Mutating a nanobody against a RelE/StbE family toxin

The target is a RelE/StbE family addiction module toxin.

Target sequence: MAYEIIWQPRATNAAVRFLQEDPQGLAAVYEAVDALGEDPRPRGSFAFGSTDIRRLHVGDYRVLYVIEEAVIRIIVTSLGRVPG

Starting nanobody, numbered sequentially along the chain: QVQLVESGGGMVQPGGSLRLSCAASGFNFSNLRMSWVRRAPGKGPEWVSDIYPDSGETWYADSVKGRFTISRDNAKNTLYLQMNSLKPEDTALYYCARFILERRILTWHWGQGTQVTVSS

Here is the predicted structure of the unmutated complex.
């Protein structure tokens, strides 16, 4: 059973911005986030503030997301890039 | 072969309404997040709205929230955008779009677009 991945507007807008300048880095982000649907707590993810709020590291990117287990959903709340 | 064909654009006065359609073929439309994206003259692409396949959740850019409504009809493989209270700044080429990962590069895949012109 796979979690549905929902991107909130803040995260979507960041992705569109980064896609224009770093399509390969965003490909890695998209693949890693998509994989959360089958494994919401992979080894590259850890709790951030509470057990249901997670941070995923993908190269220079940091993805914040929330697991909503009762409705089998993952909400991507933000996407940021650390300074290179 | 994958096709996205947008229609329903036209010229309208400010405050008017239009309904855009997008006919999709060649892929499993009902399982994918679908988007509307627009490109105003001289500007890069701007995300407008998303609709999700399982939950049916819809999301909107702040600039269109409350005025535009995205919907889908999976039986007809068709995506819609109802645009109300149109403003001159909504003038753009509107695309039905989805993300595609190809050769480790993420890109938008979209059709030829449908022109919306809002002029006073």
């Amino acid at each position: 059973m796979a979690y549905e991945i929902i991107w909130q507007p803040r995260a979507t807008n960041a992705a569109v911005r980064f896609l224009q300048e770093d399509p390969q880095g965003l490909a890695a982000v998209y693949e890693a986030v998509d994989a959360l649907g089958e494994d919401p707590r992979p080894r590259g993810s850890f709790a951030f503030g509470s057990t249901d709020i997670r941070r995923l590291h993908v190269g220079d990117y940091r993805v914040l997301y929330v697991i909503e287990e009762a409705v089998i959903r993952i909400i991507v709340t933000s996407l940021g890039r650390v300074p290179g | 072969q994958v096709q996205l064909v947008e229609s329903g654009g036209g010229m309208v006065q400010p405050g008017g309404s239009l309904r855009l359609s997008c006919a999709a073929s060649g892929f499993n439309f009902s399982n994918l997040r679908m988007s509307w994206v627009r490109r105003a003259p001289g500007k890069g692409p701007e995300w407008v709205s998303d609709i999700y396949p399982d939950s049916g959740e819809t999301w909107y850019a702040d600039s269109v929230k409350g005025r535009f409504t995205i919907s889908r009809d999976n039986a007809k493989n068709t995506l819609y955008l109802q645009m109300n209270s149109l403003k001159p700044e909504d003038t753009a080429l509107y695309y039905c779009a989805r993300f595609i990962l190809e050769r480790r590069i993420l890109t938008w895949h979209w059709g030829q677009g449908t022109q919306v012109t809002v002029s006073s």

All structures and binding effects here are computed estimates that would need confirming at the bench.

1. The first mutant combines Asp50Tyr and Phe99Met. In the starting binder, Asp50 of CDR2 just grazes target Thr12, while Phe99 of CDR3 rests against target Leu19 and Tyr30. In the computational screen, the pair is predicted to weaken binding severely. No reliable bound structure emerges, so neither mutation can be singled out, and the starting design remains the parent sequence.

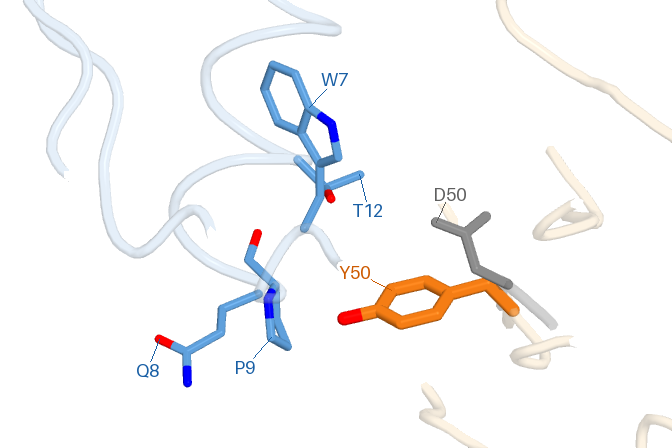
Asp50Tyr near target Trp7, Gln8, Pro9 and Thr12, with the old side chain in gray, the new one in orange and target residues in blue. The close-ups each come from a single predicted structure, whose polar contacts are dashed; the discussion ignores those that don't recur across predictions.

2. Pro53Gly changes a CDR2 residue that brushes target Glu4, and Trp108Leu replaces a CDR3 ring lying against target Val16 and Leu19. Predicted target engagement is comparable to that of the parent sequence. Gly53 makes no lasting contact and Leu108 only skims Leu19, while binder Arg33 gains a hydrogen bond to target Thr12. That bond may offset the lost packing, or the tryptophan may contribute little. Neither mutation is kept.

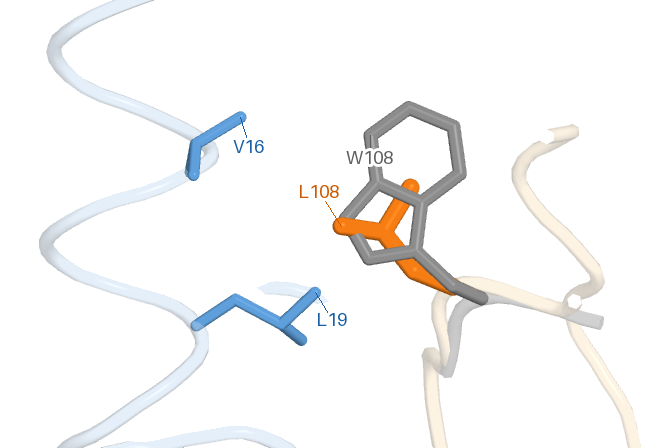
Trp108Leu beside target Val16 and Leu19.

3. This mutant pairs Tyr52Arg with Phe99Met. Tyr52 in CDR2 sits on target Ile6 and hydrogen bonds to the backbone of target Trp7, and Phe99 contacts target Leu19 and Tyr30. Modelled binding is much weaker, and the parent sequence stays. The binder cannot be placed with confidence. Removing aromatic rings from two hydrophobic contacts is a plausible cause, though their separate costs are unknown.

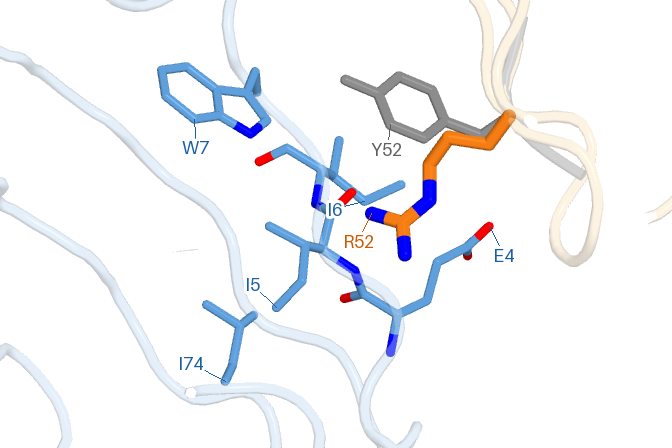
Tyr52Arg overlaid on the parent's pose, with target Glu4, Ile5, Ile6 and Trp7.

4. Arg33Met and Tyr52Thr alter residues that meet the same target strand: Arg33 of CDR1 leans on target Trp7, and Tyr52 touches target Ile6 and the Trp7 backbone. The binder is expected to hold on far more loosely than the parent sequence does, so both are dropped. There is no dependable complex to inspect. Threonine may be too short to cover the strand, and methionine lacks the positive charge that can favor arginine beside a tryptophan ring.

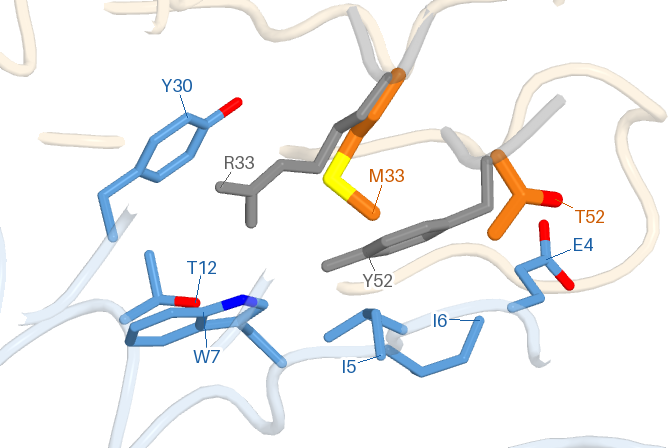
Arg33Met and Tyr52Thr with target Ile6, Trp7, Thr12 and Tyr30.

5. Ile105Lys and Trp108Leu both fall in CDR3. Ile105 lightly touches target Pro23, Gln24 and Ala27, and Trp108 covers target Val16 and Leu19. Checked in silico, this looks like a wash, and the parent sequence is unchanged. Lys105 settles against Pro23, and Leu108 hardly reaches Leu19. The bond from binder Arg33 to target Thr12 appears again, which suggests that it follows from Trp108Leu, the mutation shared with mutant 2.

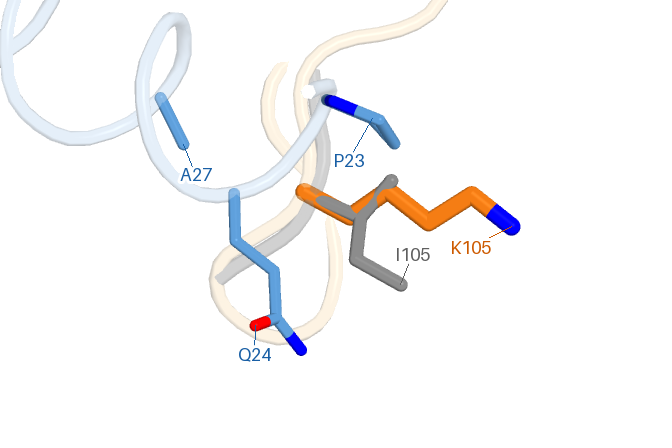
Ile105Lys next to target Pro23, Gln24 and Ala27.

6. Asp54Arg is a single mutation in CDR2. Asp54 lies against target Glu4 and hydrogen bonds to it through its own backbone, placing two negative charges close together. The mutation boosts predicted affinity. Arg54 keeps the packing and the backbone bond, and adds a hydrogen bond to the backbone of target Ala2. Relief of charge repulsion probably helps, as may the longer reach of arginine. Asp54Arg joins the parent sequence.

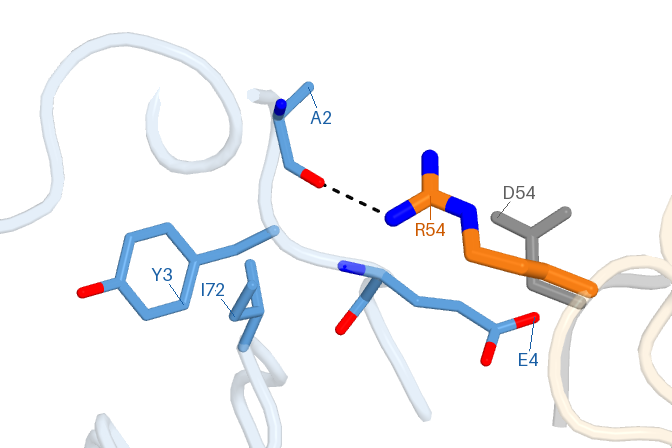
Asp54Arg with target Ala2, Tyr3, Glu4 and Ile72.

7. Next come Ser55Asn and Phe99Tyr. Ser55 in CDR2 hydrogen bonds to target Glu4 through both backbone and side chain, while Phe99 meets target Leu19 and Tyr30. The screen predicts a large loss of binding, and neither is carried forward. Without a trustworthy pose, the cause is uncertain. Asparagine could upset the bonding geometry at Glu4, or the tyrosine hydroxyl could be costly to bury in a nonpolar spot.

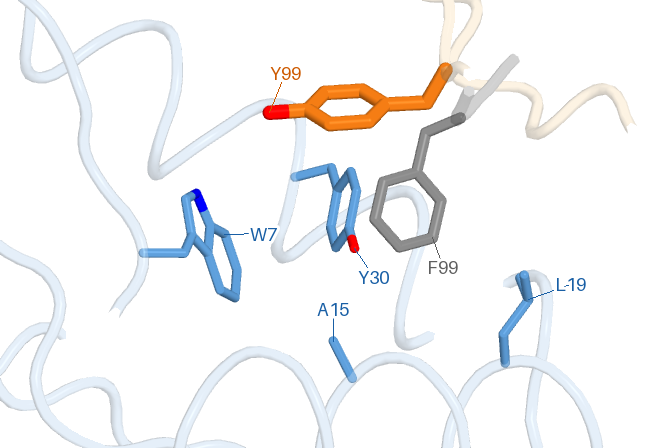
Phe99Tyr among target Trp7, Ala15, Leu19 and Tyr30.

8. Tyr52Leu, on its own, replaces the binder ring that contacts target Ile6 and bonds to the target Trp7 backbone. Computed engagement is sharply reduced relative to the parent sequence, which keeps its tyrosine. No convincing bound arrangement is found. Hydrophobic character alone seems insufficient here, perhaps because a branched leucine cannot match the reach and flat face of an aromatic ring.

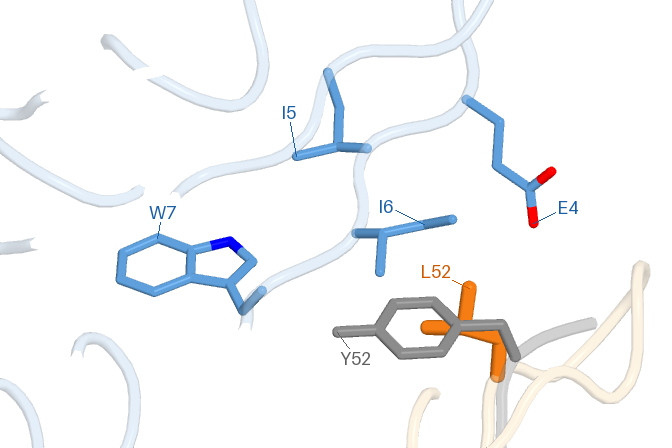
Tyr52Leu beside target Glu4, Ile5, Ile6 and Trp7.

9. Phe99Met is now paired with Leu106Tyr. Both original CDR3 residues contact target Leu19 and Tyr30, and Leu106 also reaches target Leu26 and Ala27 and shares a backbone hydrogen bond with target Pro23. Predicted binding is far weaker, so the pair is set aside. Met99 retains only Tyr30, while Tyr106 lies on target Tyr30, Glu31 and Asp34, hydrogen bonding to the last. Binder Tyr52 picks up target Glu4, but binder Arg33 loses target Trp7, and binder Leu101 loses target Ala27 and Glu31. Tyrosine may not fit the leucine's niche, although Met99 could share the blame.

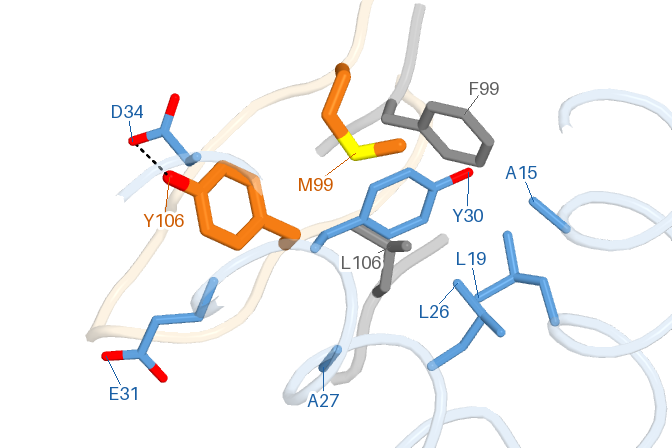
Leu106Tyr and Phe99Met with target Leu19, Leu26, Ala27, Tyr30, Glu31 and Asp34.

10. Trp59Met and Trp108Leu swap out two binder tryptophans. Trp59 in CDR2 spans target Ile6, Gln8 and Pro9, and Trp108 lies on target Val16 and Leu19. The binder is predicted to grip much more tightly than the parent sequence does, and both mutations are adopted. Met59 rests on Pro9, Leu108 grazes Leu19, and binder Arg33 again bonds to target Thr12. Since the earlier mutants with Trp108Leu change little, Met59 is the likelier driver. A flexible side chain may seat better here, but the contacts alone do not explain so large a gain.

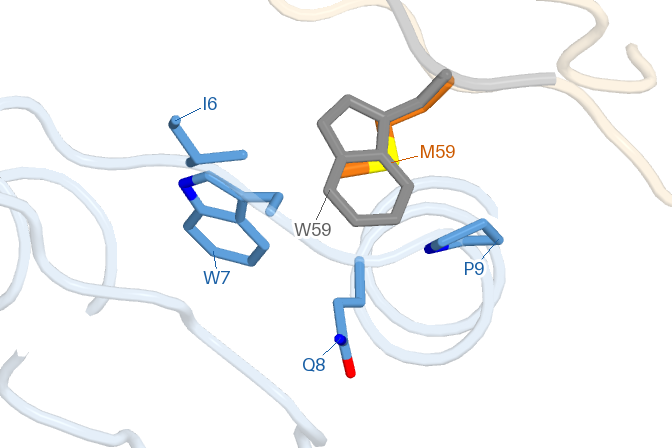
Trp59Met alongside target Ile6, Trp7, Gln8 and Pro9.

11. This mutant carries Arg54His and Leu106Trp. Arg54 engages target Ala2 and Glu4, and Leu106 nestles among target Leu19, Leu26, Ala27 and Tyr30, with a backbone bond to target Pro23. In silico it looks like a major downgrade, and the parent sequence stands. His54 holds Glu4 but loses Ala2. Trp106 leaves Leu19, Leu26 and Pro23 and extends to target Glu31 and Asp34, while binder Leu101 again loses its packing. The resemblance to mutant 9 suggests that a bulky ring at 106 displaces CDR3.

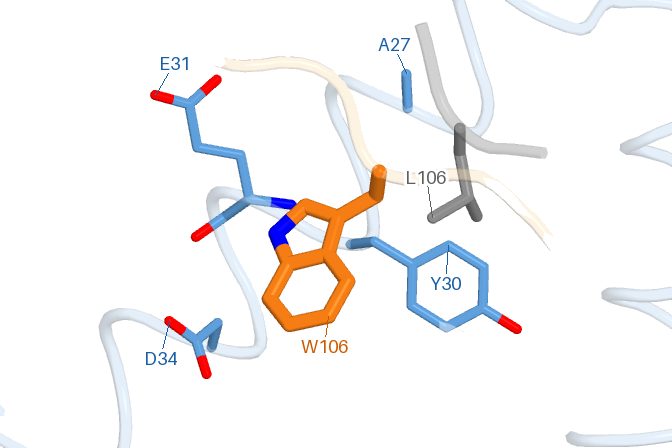
Leu106Trp with target Ala27, Tyr30, Glu31 and Asp34, the parent overlaid on the mutant's pose.

12. Arg104Lys changes a CDR3 residue that makes only glancing contact with target Pro23, Gln24 and Ala27. The mutation leaves predicted affinity about where it is and is not kept. Lys104 forms a salt bridge with target Glu31. Such pairs often give little net benefit at a protein surface because both charges must shed water, which may be the case here.

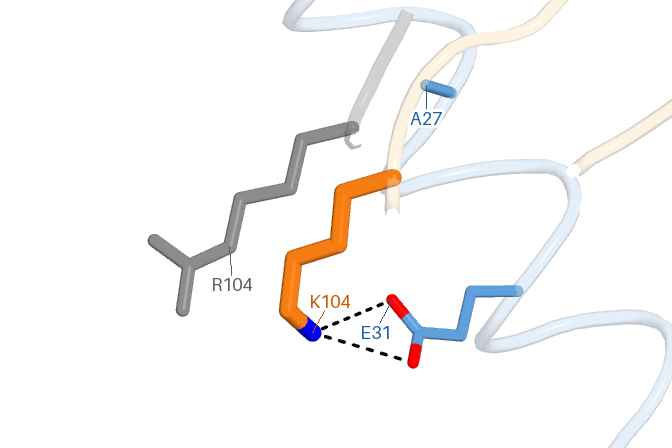
Arg104Lys near target Ala27 and Glu31.

13. Met59Trp is combined with Arg104Lys. In the parent sequence, Met59 sits on target Pro9 and Arg104 skims target Pro23, Gln24 and Ala27. The screen predicts greatly weakened binding, so neither is retained. Trp59 again spans target Ile6, Gln8 and Pro9, while Lys104 only brushes target Ala27 and Glu31. Because Arg104Lys alone is about neutral, the tryptophan is the probable cause, even though it touches more of the target than methionine does.

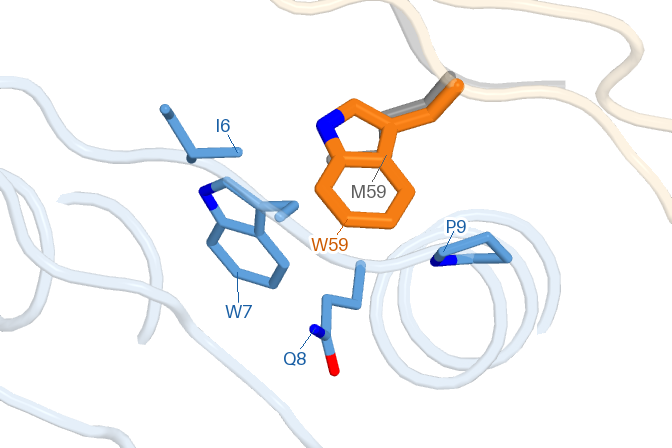
Met59Trp alongside target Ile6, Trp7, Gln8 and Pro9.

14. Ile105Leu moves the branch point of a CDR3 side chain that now rests on target Pro23. Modelled engagement is on a par with the parent sequence, which keeps isoleucine. Leu105 contacts both Pro23 and target Gln24. Taken with the lysine in mutant 5, this suggests a tolerant position where a little extra contact matters little.

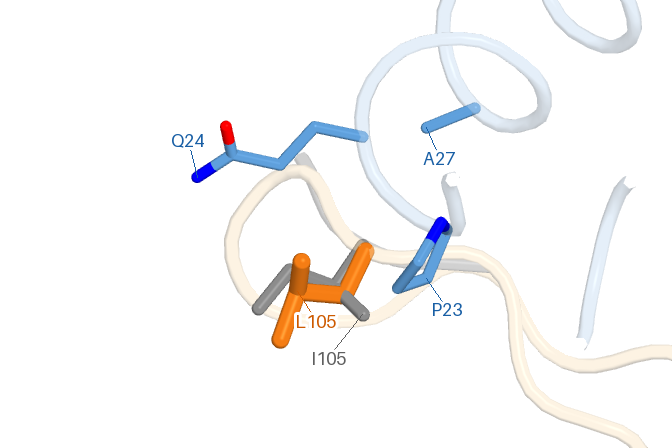
Ile105Leu next to target Pro23, Gln24 and Ala27.

15. Arg33Asn comes with Tyr52Ile. Arg33 currently lies against target Trp7 and bonds to target Thr12, while Tyr52 contacts target Ile6 and the Trp7 backbone. Computed binding is much weaker, and the mutant is discarded. The model offers no credible pose. Losing the ring at 52 could be enough, judging by mutant 8, so the separate cost of shortening Arg33 remains unknown.

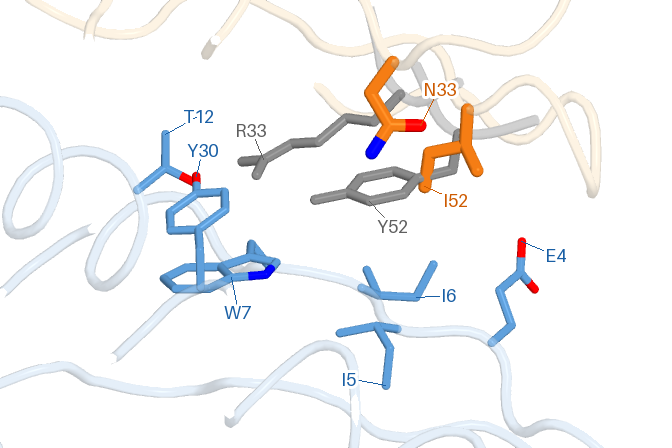
Tyr52Ile and Arg33Asn with target Ile6, Trp7, Thr12 and Tyr30.

16. Leu32Lys alters a CDR1 residue with no stable target contact, and Tyr52Phe removes the hydroxyl from the residue that touches target Ile6 and bonds to the target Trp7 backbone. The binder is expected to hold on more tightly than the parent sequence does, and both mutations are carried forward. Phe52 gives up the hydrogen bond but lies along target Ile5, Ile6 and Trp7, while Lys32 makes no steady contact either. Better seating of the ring is the likely reason, though an indirect effect of Lys32 cannot be excluded.

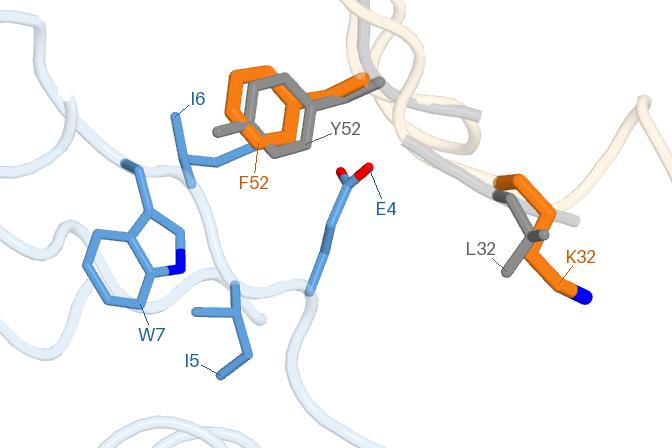
Tyr52Phe and Leu32Lys with target Glu4, Ile5, Ile6 and Trp7.

17. Arg104Asn and Leu106Asp both change CDR3. In this parent sequence, Arg104 forms a salt bridge with target Glu31, and Leu106 sits among target Leu19, Leu26, Ala27 and Tyr30. Checked computationally, the pair looks like a steep downgrade and is not kept. No reliable complex results. Putting a carboxylate into a hydrophobic patch is probably expensive, and removing the charge that pairs with Glu31 may add to the cost.

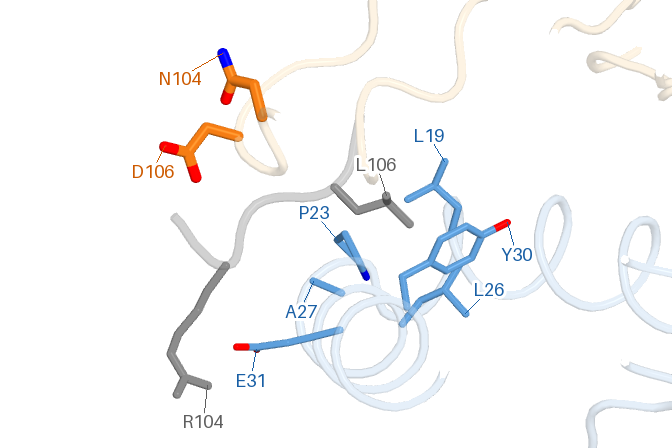
Leu106Asp and Arg104Asn overlaid on the parent's pose, with target Leu19, Leu26, Ala27, Tyr30 and Glu31.

The best design overall is mutant 16, which carries Leu32Lys, Tyr52Phe, Asp54Arg, Trp59Met and Trp108Leu. It is predicted to bind far better than the starting nanobody, and its interface is modelled with confidence.

Final sequence: QVQLVESGGGMVQPGGSLRLSCAASGFNFSNKRMSWVRRAPGKGPEWVSDIFPRSGETMYADSVKGRFTISRDNAKNTLYLQMNSLKPEDTALYYCARFILERRILTLHWGQGTQVTVSS

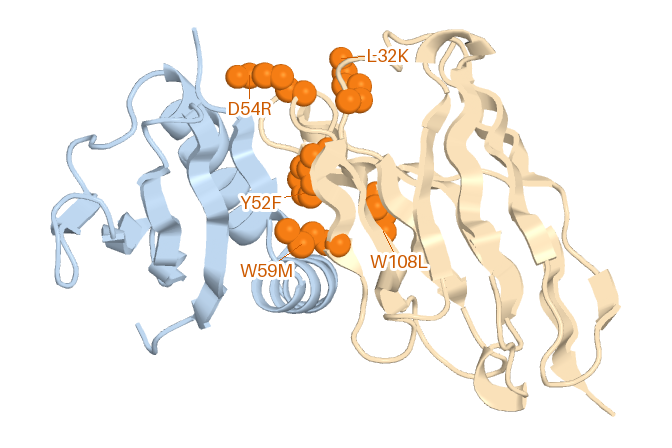
The whole final complex, with the target in pale blue, the binder in pale orange and side chains that differ from the start as orange spheres.

So what does this target want from a binder? The predictions favor covering both its N-terminal strand and the helical surface around target Leu19 and Tyr30. Along the strand, they favor an aromatic ring at binder position 52, with phenylalanine in the best design. Every mutant with a nonaromatic residue there fares far worse. Near target Glu4, arginine is preferred to aspartate at binder position 54, while binder Ser55 supplies hydrogen bonds. Over target Pro9, methionine at binder position 59 is strongly preferred to tryptophan.

On the helical surface, the predictions favor keeping binder Phe99 and Leu106, whose nonpolar side chains appear to fit the patch closely. Every mutant that changes either does much worse, although each also carries a second mutation. Binder Leu101 extends this packing toward target Ala27 and Glu31.

Supporting contacts in the final model include binder Arg33 with target Trp7 and Thr12, and salt bridges from binder Glu57 to target Arg73 and from binder Arg104 to target Glu31. In the binder's framework, Trp47 covers target Pro9 and Thr12, and Pro45 meets target Gln20. Binder positions 105 and 108 seem tolerant of the substitutions tried, and 104 accepts lysine.

The predictions argue against an acidic side chain next to target Glu4, loss of the ring at binder position 52, methionine or tyrosine at 99, and a bulky ring or negative charge at 106. They also caution against judging a side chain by how much it touches, since fit appears to matter more than size on this surface.